The target is acyl-coenzyme A thioesterase 13 from Tetranychidae, the spider mites.

Target sequence: MSTPVLSVIRTLMKKRIERDNFDKILEKVVITNAGQGKLTAEMIVGQEHSNRSQNIHGGLIATLIDVLSTLALASTDVESSPDLNNFTESASASVQLNVTYIRPVSVGQTLLIECNTLNRGRTMAYLSVDLFNKNDGKLIARGSHTKILFTKTHSE

Starting nanobody, numbered sequentially along the chain: DVQLQESGGGSVQAGGSLTLSCTASGLVYRIKTFGWYRQAPGKERELIATIFRSGTTNYKDSVQGRFIITRDNTGDNTKSTVTLQMNRLKPEDTAVYYCNTLAGEDTSETWGQGTRVTVSS

The predicted pose of the binder on its target:
Amino acid sequence: MSTPVLSVIRTLMKKRIERDNFDKILEKVVITNAGQGKLTAEMIVGQEHSNRSQNIHGGLIATLIDVLSTLALASTDVESSPDLNNFTESASASVQLNVTYIRPVSVGQTLLIECNTLNRGRTMAYLSVDLFNKNDGKLIARGSHTKILFTKTHSE
Amino acid sequence: DVQLQESGGGSVQAGGSLTLSCTASGLVYRIKTFGWYRQAPGKERELIATIFRSGTTNYKDSVQGRFIITRDNTGDNTKSTVTLQMNRLKPEDTAVYYCNTLAGEDTSETWGQGTRVTVSS
Repeated sequence: MSTPVLSVIRTLMKKRIERDNFDKILEKVVITNAGQGKLTAEMIVGQEHSNRSQNIHGGLIATLIDVLSTLALASTDVESSPDLNNFTESASASVQLNVTYIRPVSVGQTLLIECNTLNRGRTMAYLSVDLFNKNDGKLIARGSHTKILFTKTHSE
Repeated sequence: DVQLQESGGGSVQAGGSLTLSCTASGLVYRIKTFGWYRQAPGKERELIATIFRSGTTNYKDSVQGRFIITRDNTGDNTKSTVTLQMNRLKPEDTAVYYCNTLAGEDTSETWGQGTRVTVSS
């Protein structure tokens, strides 16, 4: 079941994957919920996501944190938008990304990603992400992401 | 410190239903994930159902479609009730059932006494 906010966020994700070859590695991510600065997503770990030990690559975990927490933040823009047909995401840039790696996740297992906006001020946003192995419920990584926000303008 | 209390076990005939409850208290607002486990005689304890703070659930194949895990955080932030609705019970579901938290560094690996479920033919 999809909400209007979830639908817009899924469209933003699709556009990122289509426009940016680097983000294409995320094409198997399924966003299952989004709104109020929160986002939940899942991905089955495939060979293309793995390191030499057949576990998810640490750099990919960092990429997931970066991209998905930004979309969690974008859900607040979607909810405040007067016209979802002409929605424009606020311009922003990452200023800090931190990852604590705790446990591996093997090829074939399902990664559960839970993103939250901790605080959004006028100029800064503070985001968090927890990543779990959905199969055994254990925390595999924790990230924080700080973004600087620019004055909202029309963009393409 | 999280305190866990399981209840709701008992004896039922095959095909019947039971509802297990787990009351978690203490630092509940810091708990991100709950799981139900079971241990049959002579076997290792196994995770059978998980609920994450987001409401996402996961089930072991042997219980998928028959068991439903739910989480109720209504009321104050210091308590949570996690429920396991068990339907279409089979003799092989006979075990002691435990709840526990699965969230990483903020959780204790403390186990409760469990609640016994016996399913007769």

All structures and outcomes here were computed rather than measured, so every statement about binding is a prediction.

The first step was D106F, in the binder's CDR3, and the modelled interface improved. Neither the aspartate nor the phenylalanine made a steady contact with the target, though binder T33 gained a hydrogen bond to the backbone of target G137. The benefit may therefore have been indirect, through the way the loop sat. D106F entered the working design.

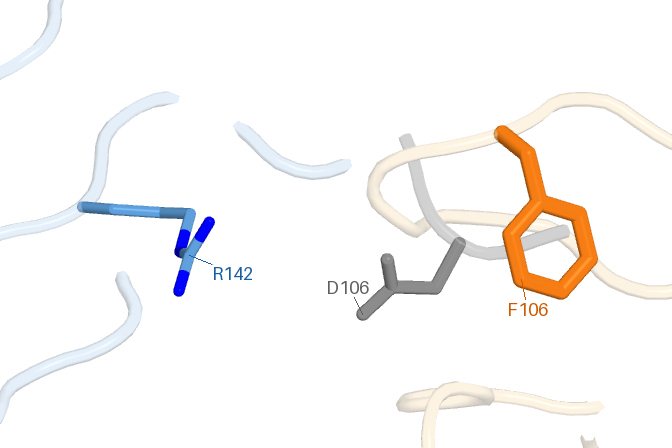
D106F near target R142, with the old side chain in gray, the new one in orange and the target in blue. These views use one predicted model apiece and draw its polar contacts as dashes; the text goes by what most predictions agree on, which may be fewer bonds.

Next came T56I in CDR2, and the modelled interface deteriorated sharply. Isoleucine rested against target L112 just as threonine had, while binder A103 lost its contact with target K138. A greasier side chain might seem a natural partner for leucine, and these contacts do not readily explain so large a setback. T56 stayed.

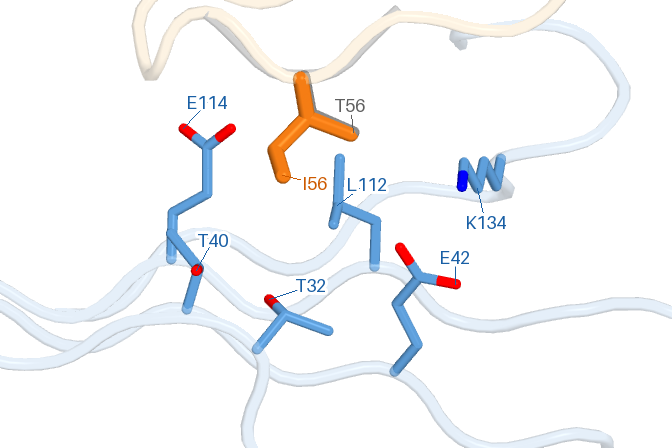
T56I beside target L112, E114 and K134.

With T56P at the same position, the interface again deteriorated badly. The model could no longer place the binder on the target with confidence. Proline removes both the hydroxyl and the backbone NH, and it may have distorted the stretch of CDR2 that met target L112.

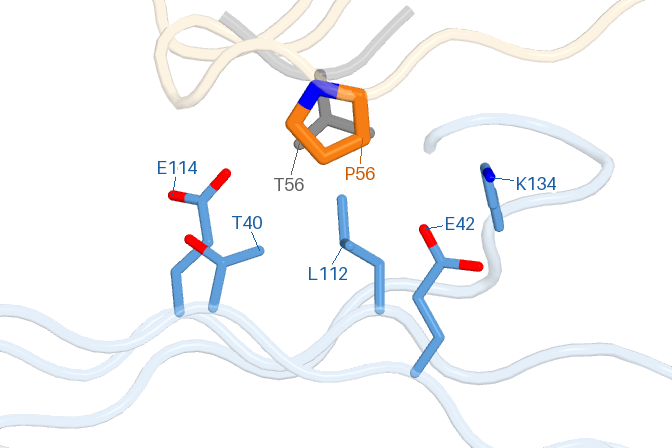
T56P with target L112, E114 and K134.

Two CDR3 substitutions, A103S and E105P, were made together, and the modelled interface improved. Serine gave up the alanine's contact with target K138. Proline still lay against target R142, but without the glutamate's salt bridge. Binder F106 now reached target T100 and R142, and binder S54 gained a backbone hydrogen bond to target E114, while binder T33 and L102 lost their links to target G137.

Proline restricts a backbone, so a better-seated loop may have outweighed the lost charge pair, although neither substitution can be credited alone. Both were carried forward.

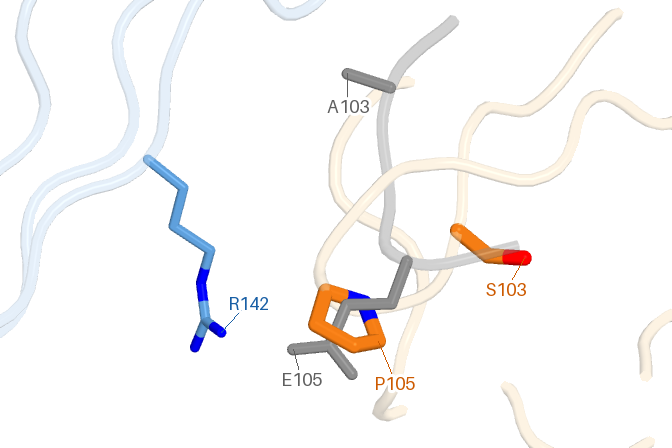
E105P and A103S near target R142, with the old binder laid onto the new pose.

T33A, in CDR1, made the modelled interface deteriorate. Threonine had leaned on target F132, whereas alanine only grazed target G137. Binder L102 and S103 picked up contacts, but S54, P105 and F106 each lost one. The larger threonine probably helped seat the binder against the aromatic ring, and it was retained.

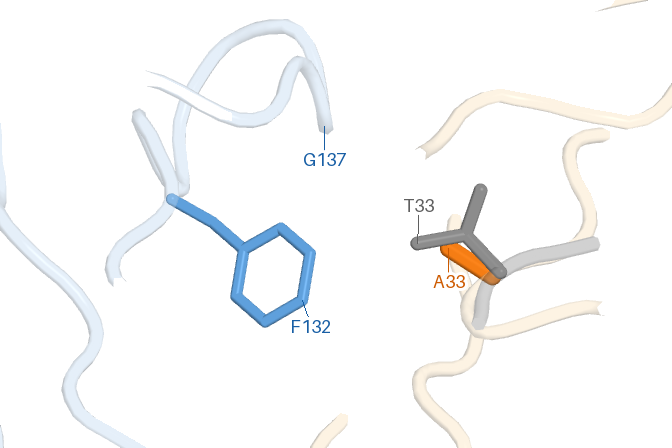
T33A next to target F132 and G137.

The following step paired F52Y in CDR2 with F106R in CDR3, and the interface deteriorated severely. F52 had nestled among target L112, F132, K134 and G137, and F106 had touched target T100 and R142. The variant had no reliable pose. A hydroxyl in a largely nonpolar patch and a positive charge beside R142 were both plausible liabilities, which this step could not separate.

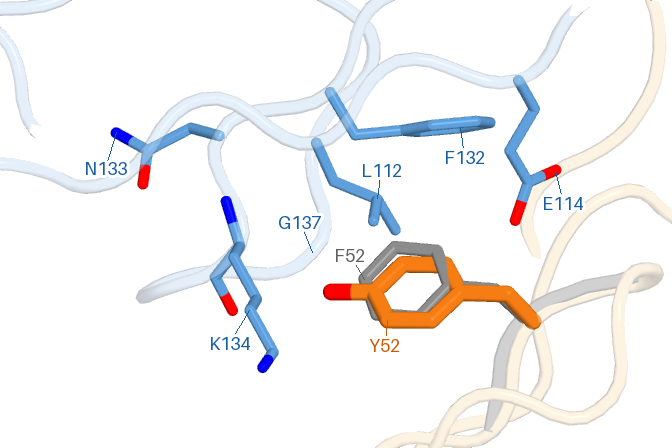
F52Y among target L112, F132, K134 and G137, with the variant laid onto the earlier pose.

After F34Y in CDR1, the modelled interface deteriorated. Neither ring touched the target steadily, so the contacts offer no explanation. The added hydroxyl may have disturbed the nanobody's own packing, and F34 was kept.

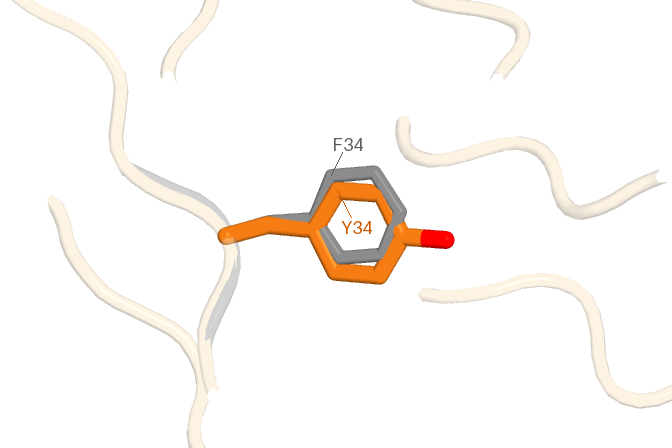
F34Y, with no target residue close enough to be drawn.

N58G in CDR2 brought a steep deterioration. Asparagine had lain against target K134 and hydrogen-bonded to its backbone; with glycine, the binder's placement became uncertain. An amide side chain suits an exposed loop backbone, and removing it probably cost an anchor while making the binder more flexible.

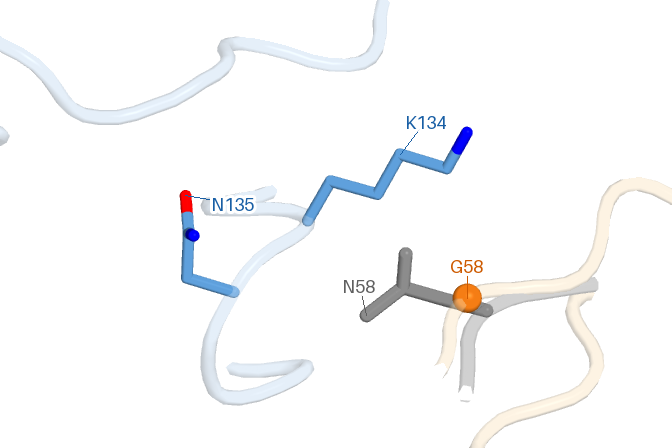
N58G alongside target K134 and N135.

Position 56 was then changed with T56Y, and the modelled interface deteriorated heavily. Where threonine had met target L112, tyrosine yielded no dependable pose. It offered a hydroxyl, but at the far end of a large ring. Together with isoleucine and proline, this suggested a site that needed threonine's particular mix of small size and polarity.

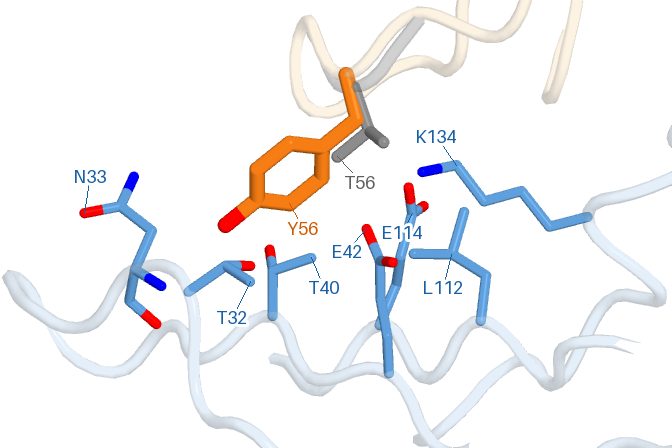
T56Y near target E42, L112 and E114, with the variant laid onto the earlier pose.

When F52R and R53L were combined in CDR2, the interface deteriorated greatly, and the model found no convincing arrangement. Binder R53 had only brushed target E114, while F52 had covered the patch around target L112 and F132. Putting a charge on that patch, near target K134, was the likelier problem, though the leucine may have contributed.

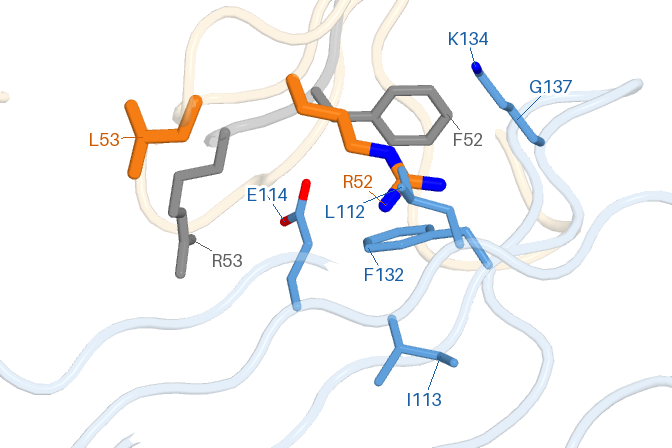
F52R and R53L facing target L112, E114 and F132, with the variant laid onto the earlier pose.

R53Y in CDR2 came with L102R in CDR3, and a large deterioration followed. Tyrosine, like the arginine before it, scarcely reached target E114. Leucine had skimmed target G137 and K138, and its replacement put a positive charge close to that lysine. Binder K32, F106 and T107 also lost packing against target D130, R142 and L139, respectively. Repulsion may have shifted CDR3, but R53Y could share the blame.

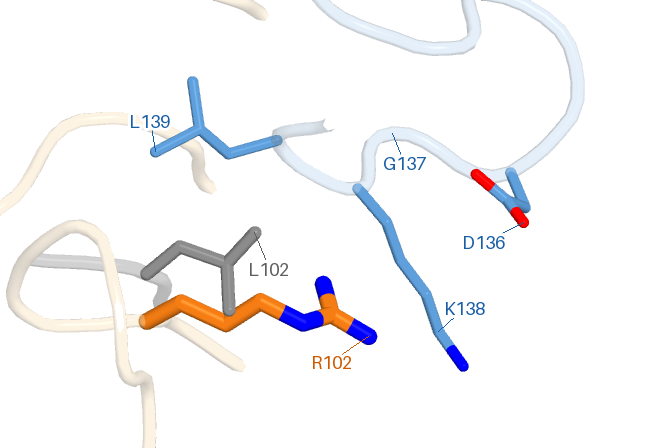
L102R beside target D136, G137, K138 and L139.

The modelled interface deteriorated markedly with K32H in CDR1. Lysine had packed against target D130 and F132 and formed a salt bridge with D130, despite the like charge of target R142 nearby. Histidine kept only the F132 contact, and binder T33, S54 and P105 each lost an interaction. Being shorter and mostly neutral, histidine apparently could not replace a side chain that both lay along a ring and reached an acid.

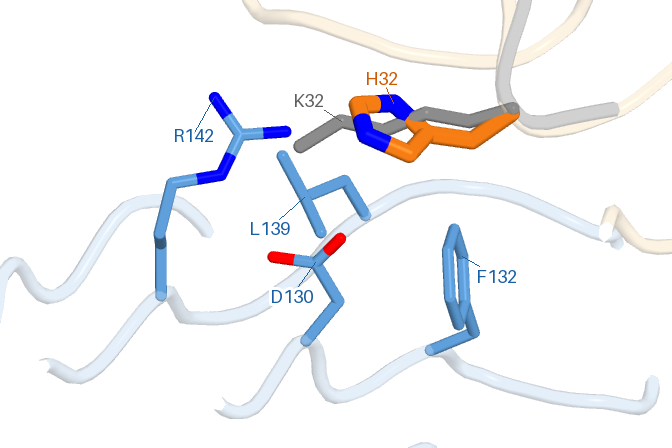
K32H with target D130, F132, L139 and R142.

F52Y was then tried by itself, and the interface deteriorated drastically. The fit against target L112, F132, K134 and G137 gave way to an uncertain pose. One added hydroxyl was thus enough, without F106R, perhaps because it had no room or no hydrogen-bonding partner.

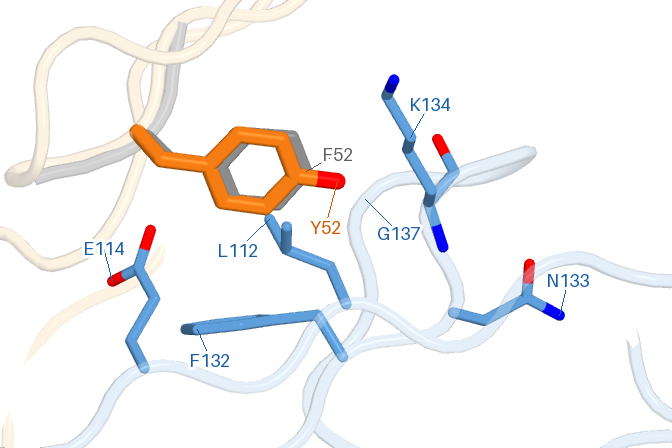
F52Y alone among target L112, F132 and K134, with the variant laid onto the earlier pose.

With F52M, the modelled interface also deteriorated sharply, and the binder could not be placed reliably. Methionine is hydrophobic, but it is flexible and lacks a flat ring. Taken with tyrosine, it suggested that the patch around target F132 called for phenylalanine's shape as well as its nonpolar character.

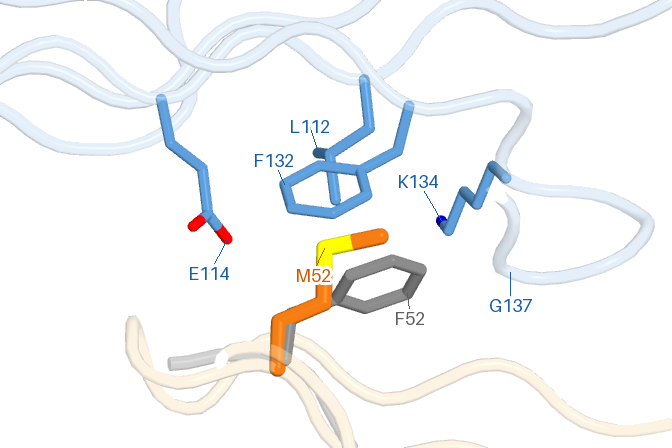
F52M near target L112, F132 and G137, with the variant laid onto the earlier pose.

T56I was repeated on the current working design, and once more the interface deteriorated badly. Earlier, isoleucine had at least held the contact with target L112; this time no trustworthy pose emerged. The CDR3 changes had not made it acceptable, so threonine remained.

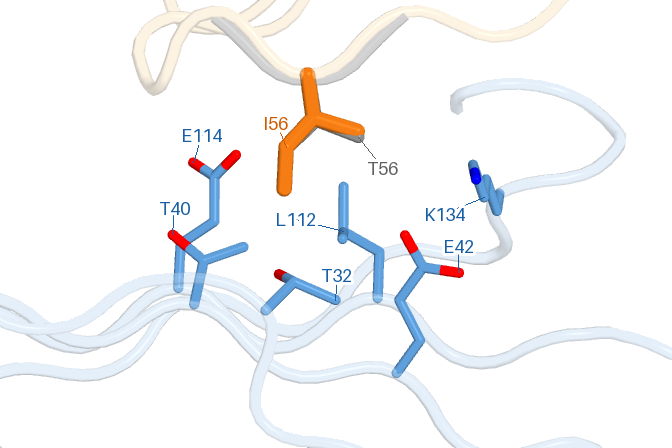
T56I near target L112, E114 and K134, with the variant laid onto the earlier pose.

F106Y left the modelled interface essentially unchanged. Both rings lay against target T100 and R142. Unlike position 52, this CDR3 site accepted a hydroxyl, possibly because it could point toward solvent. With nothing gained, the working design kept F106.

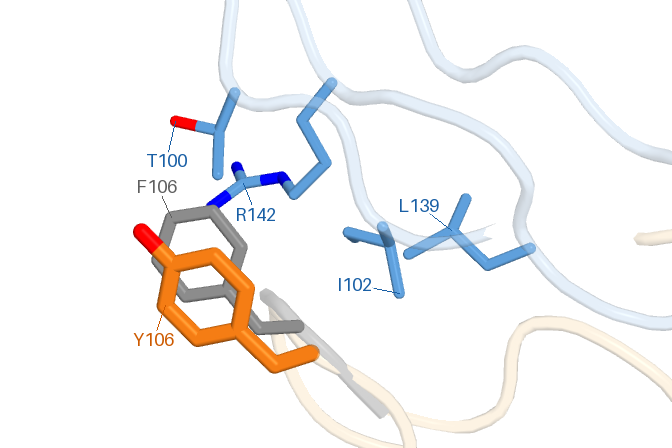
F106Y with target T100, I102, L139 and R142.

S54T in CDR2 and P105K in CDR3 together caused a severe deterioration. Serine had touched target T40 and E114, hydrogen-bonding to E114 through both side chain and backbone, and proline had rested on target R142. The variant's pose was unresolved. Threonine's extra methyl could have crowded those bonds, or lysine could have repelled R142 and loosened the loop; neither was tested alone.

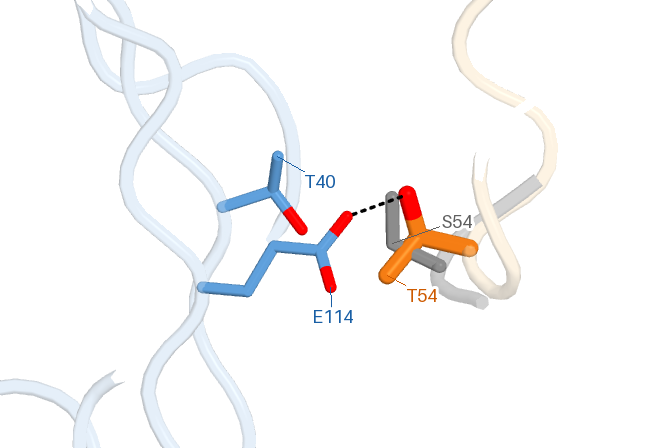
S54T beside target T40 and E114.

T107G was made in CDR3, and the modelled interface improved. Threonine had packed against target L139, whereas glycine only skirted target R103 and L139. Binder K32 now reached L139, although binder F106 lost its contact with target R142. Removing the side chain may have freed space for the lysine or let the loop relax. The substitution was kept.

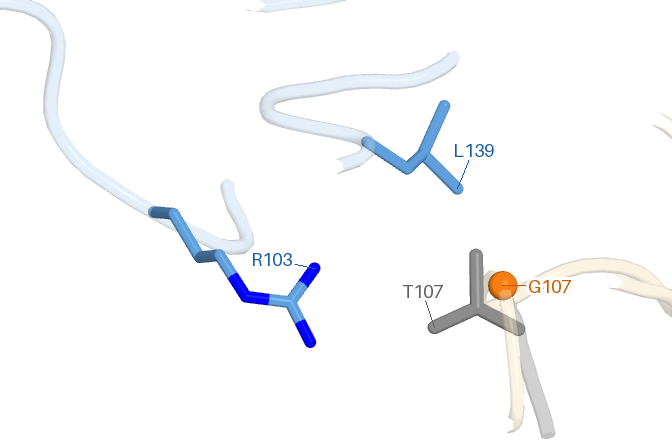
T107G near target R103 and L139.

That working design was the best overall. It carried A103S, E105P, D106F and T107G, all in CDR3, and its modelled interface was confidently predicted and greatly improved over the start.

Final sequence: DVQLQESGGGSVQAGGSLTLSCTASGLVYRIKTFGWYRQAPGKERELIATIFRSGTTNYKDSVQGRFIITRDNTGDNTKSTVTLQMNRLKPEDTAVYYCNTLSGPFGSETWGQGTRVTVSS

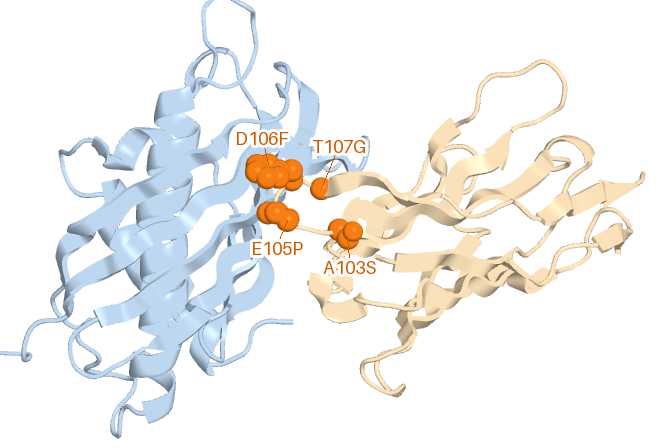
The final complex, with the target in pale blue, the binder in pale orange and the changed side chains as orange spheres.

On this target, the predictions favor a binder that covers the strand surface around target L112 and F132 with phenylalanine at position 52, flanked by threonines at 33 and 56. Polar anchors surround that center: a long, positive K32 for target D130, a small S54 for target E114, and the N58 amide for the backbone of target K134. In the final model, binder Y37 also hydrogen-bonded to target K138, binder E109 formed a salt bridge with it, and binder L47 lay against target D136, though none of these positions was varied.

CDR3 offered the room for improvement. The favored loop had serine at 103, proline at 105 against target R142, an aromatic ring at 106 against target T100, and glycine at 107. The predictions argue against replacing F52, even with close relatives, putting bulkier residues or proline at 56, trimming T33 or N58, and giving up the charge of K32 or adding a hydroxyl to F34. New positive charges near target K138 and R142 also look unfavorable, though they were only ever tried alongside other substitutions.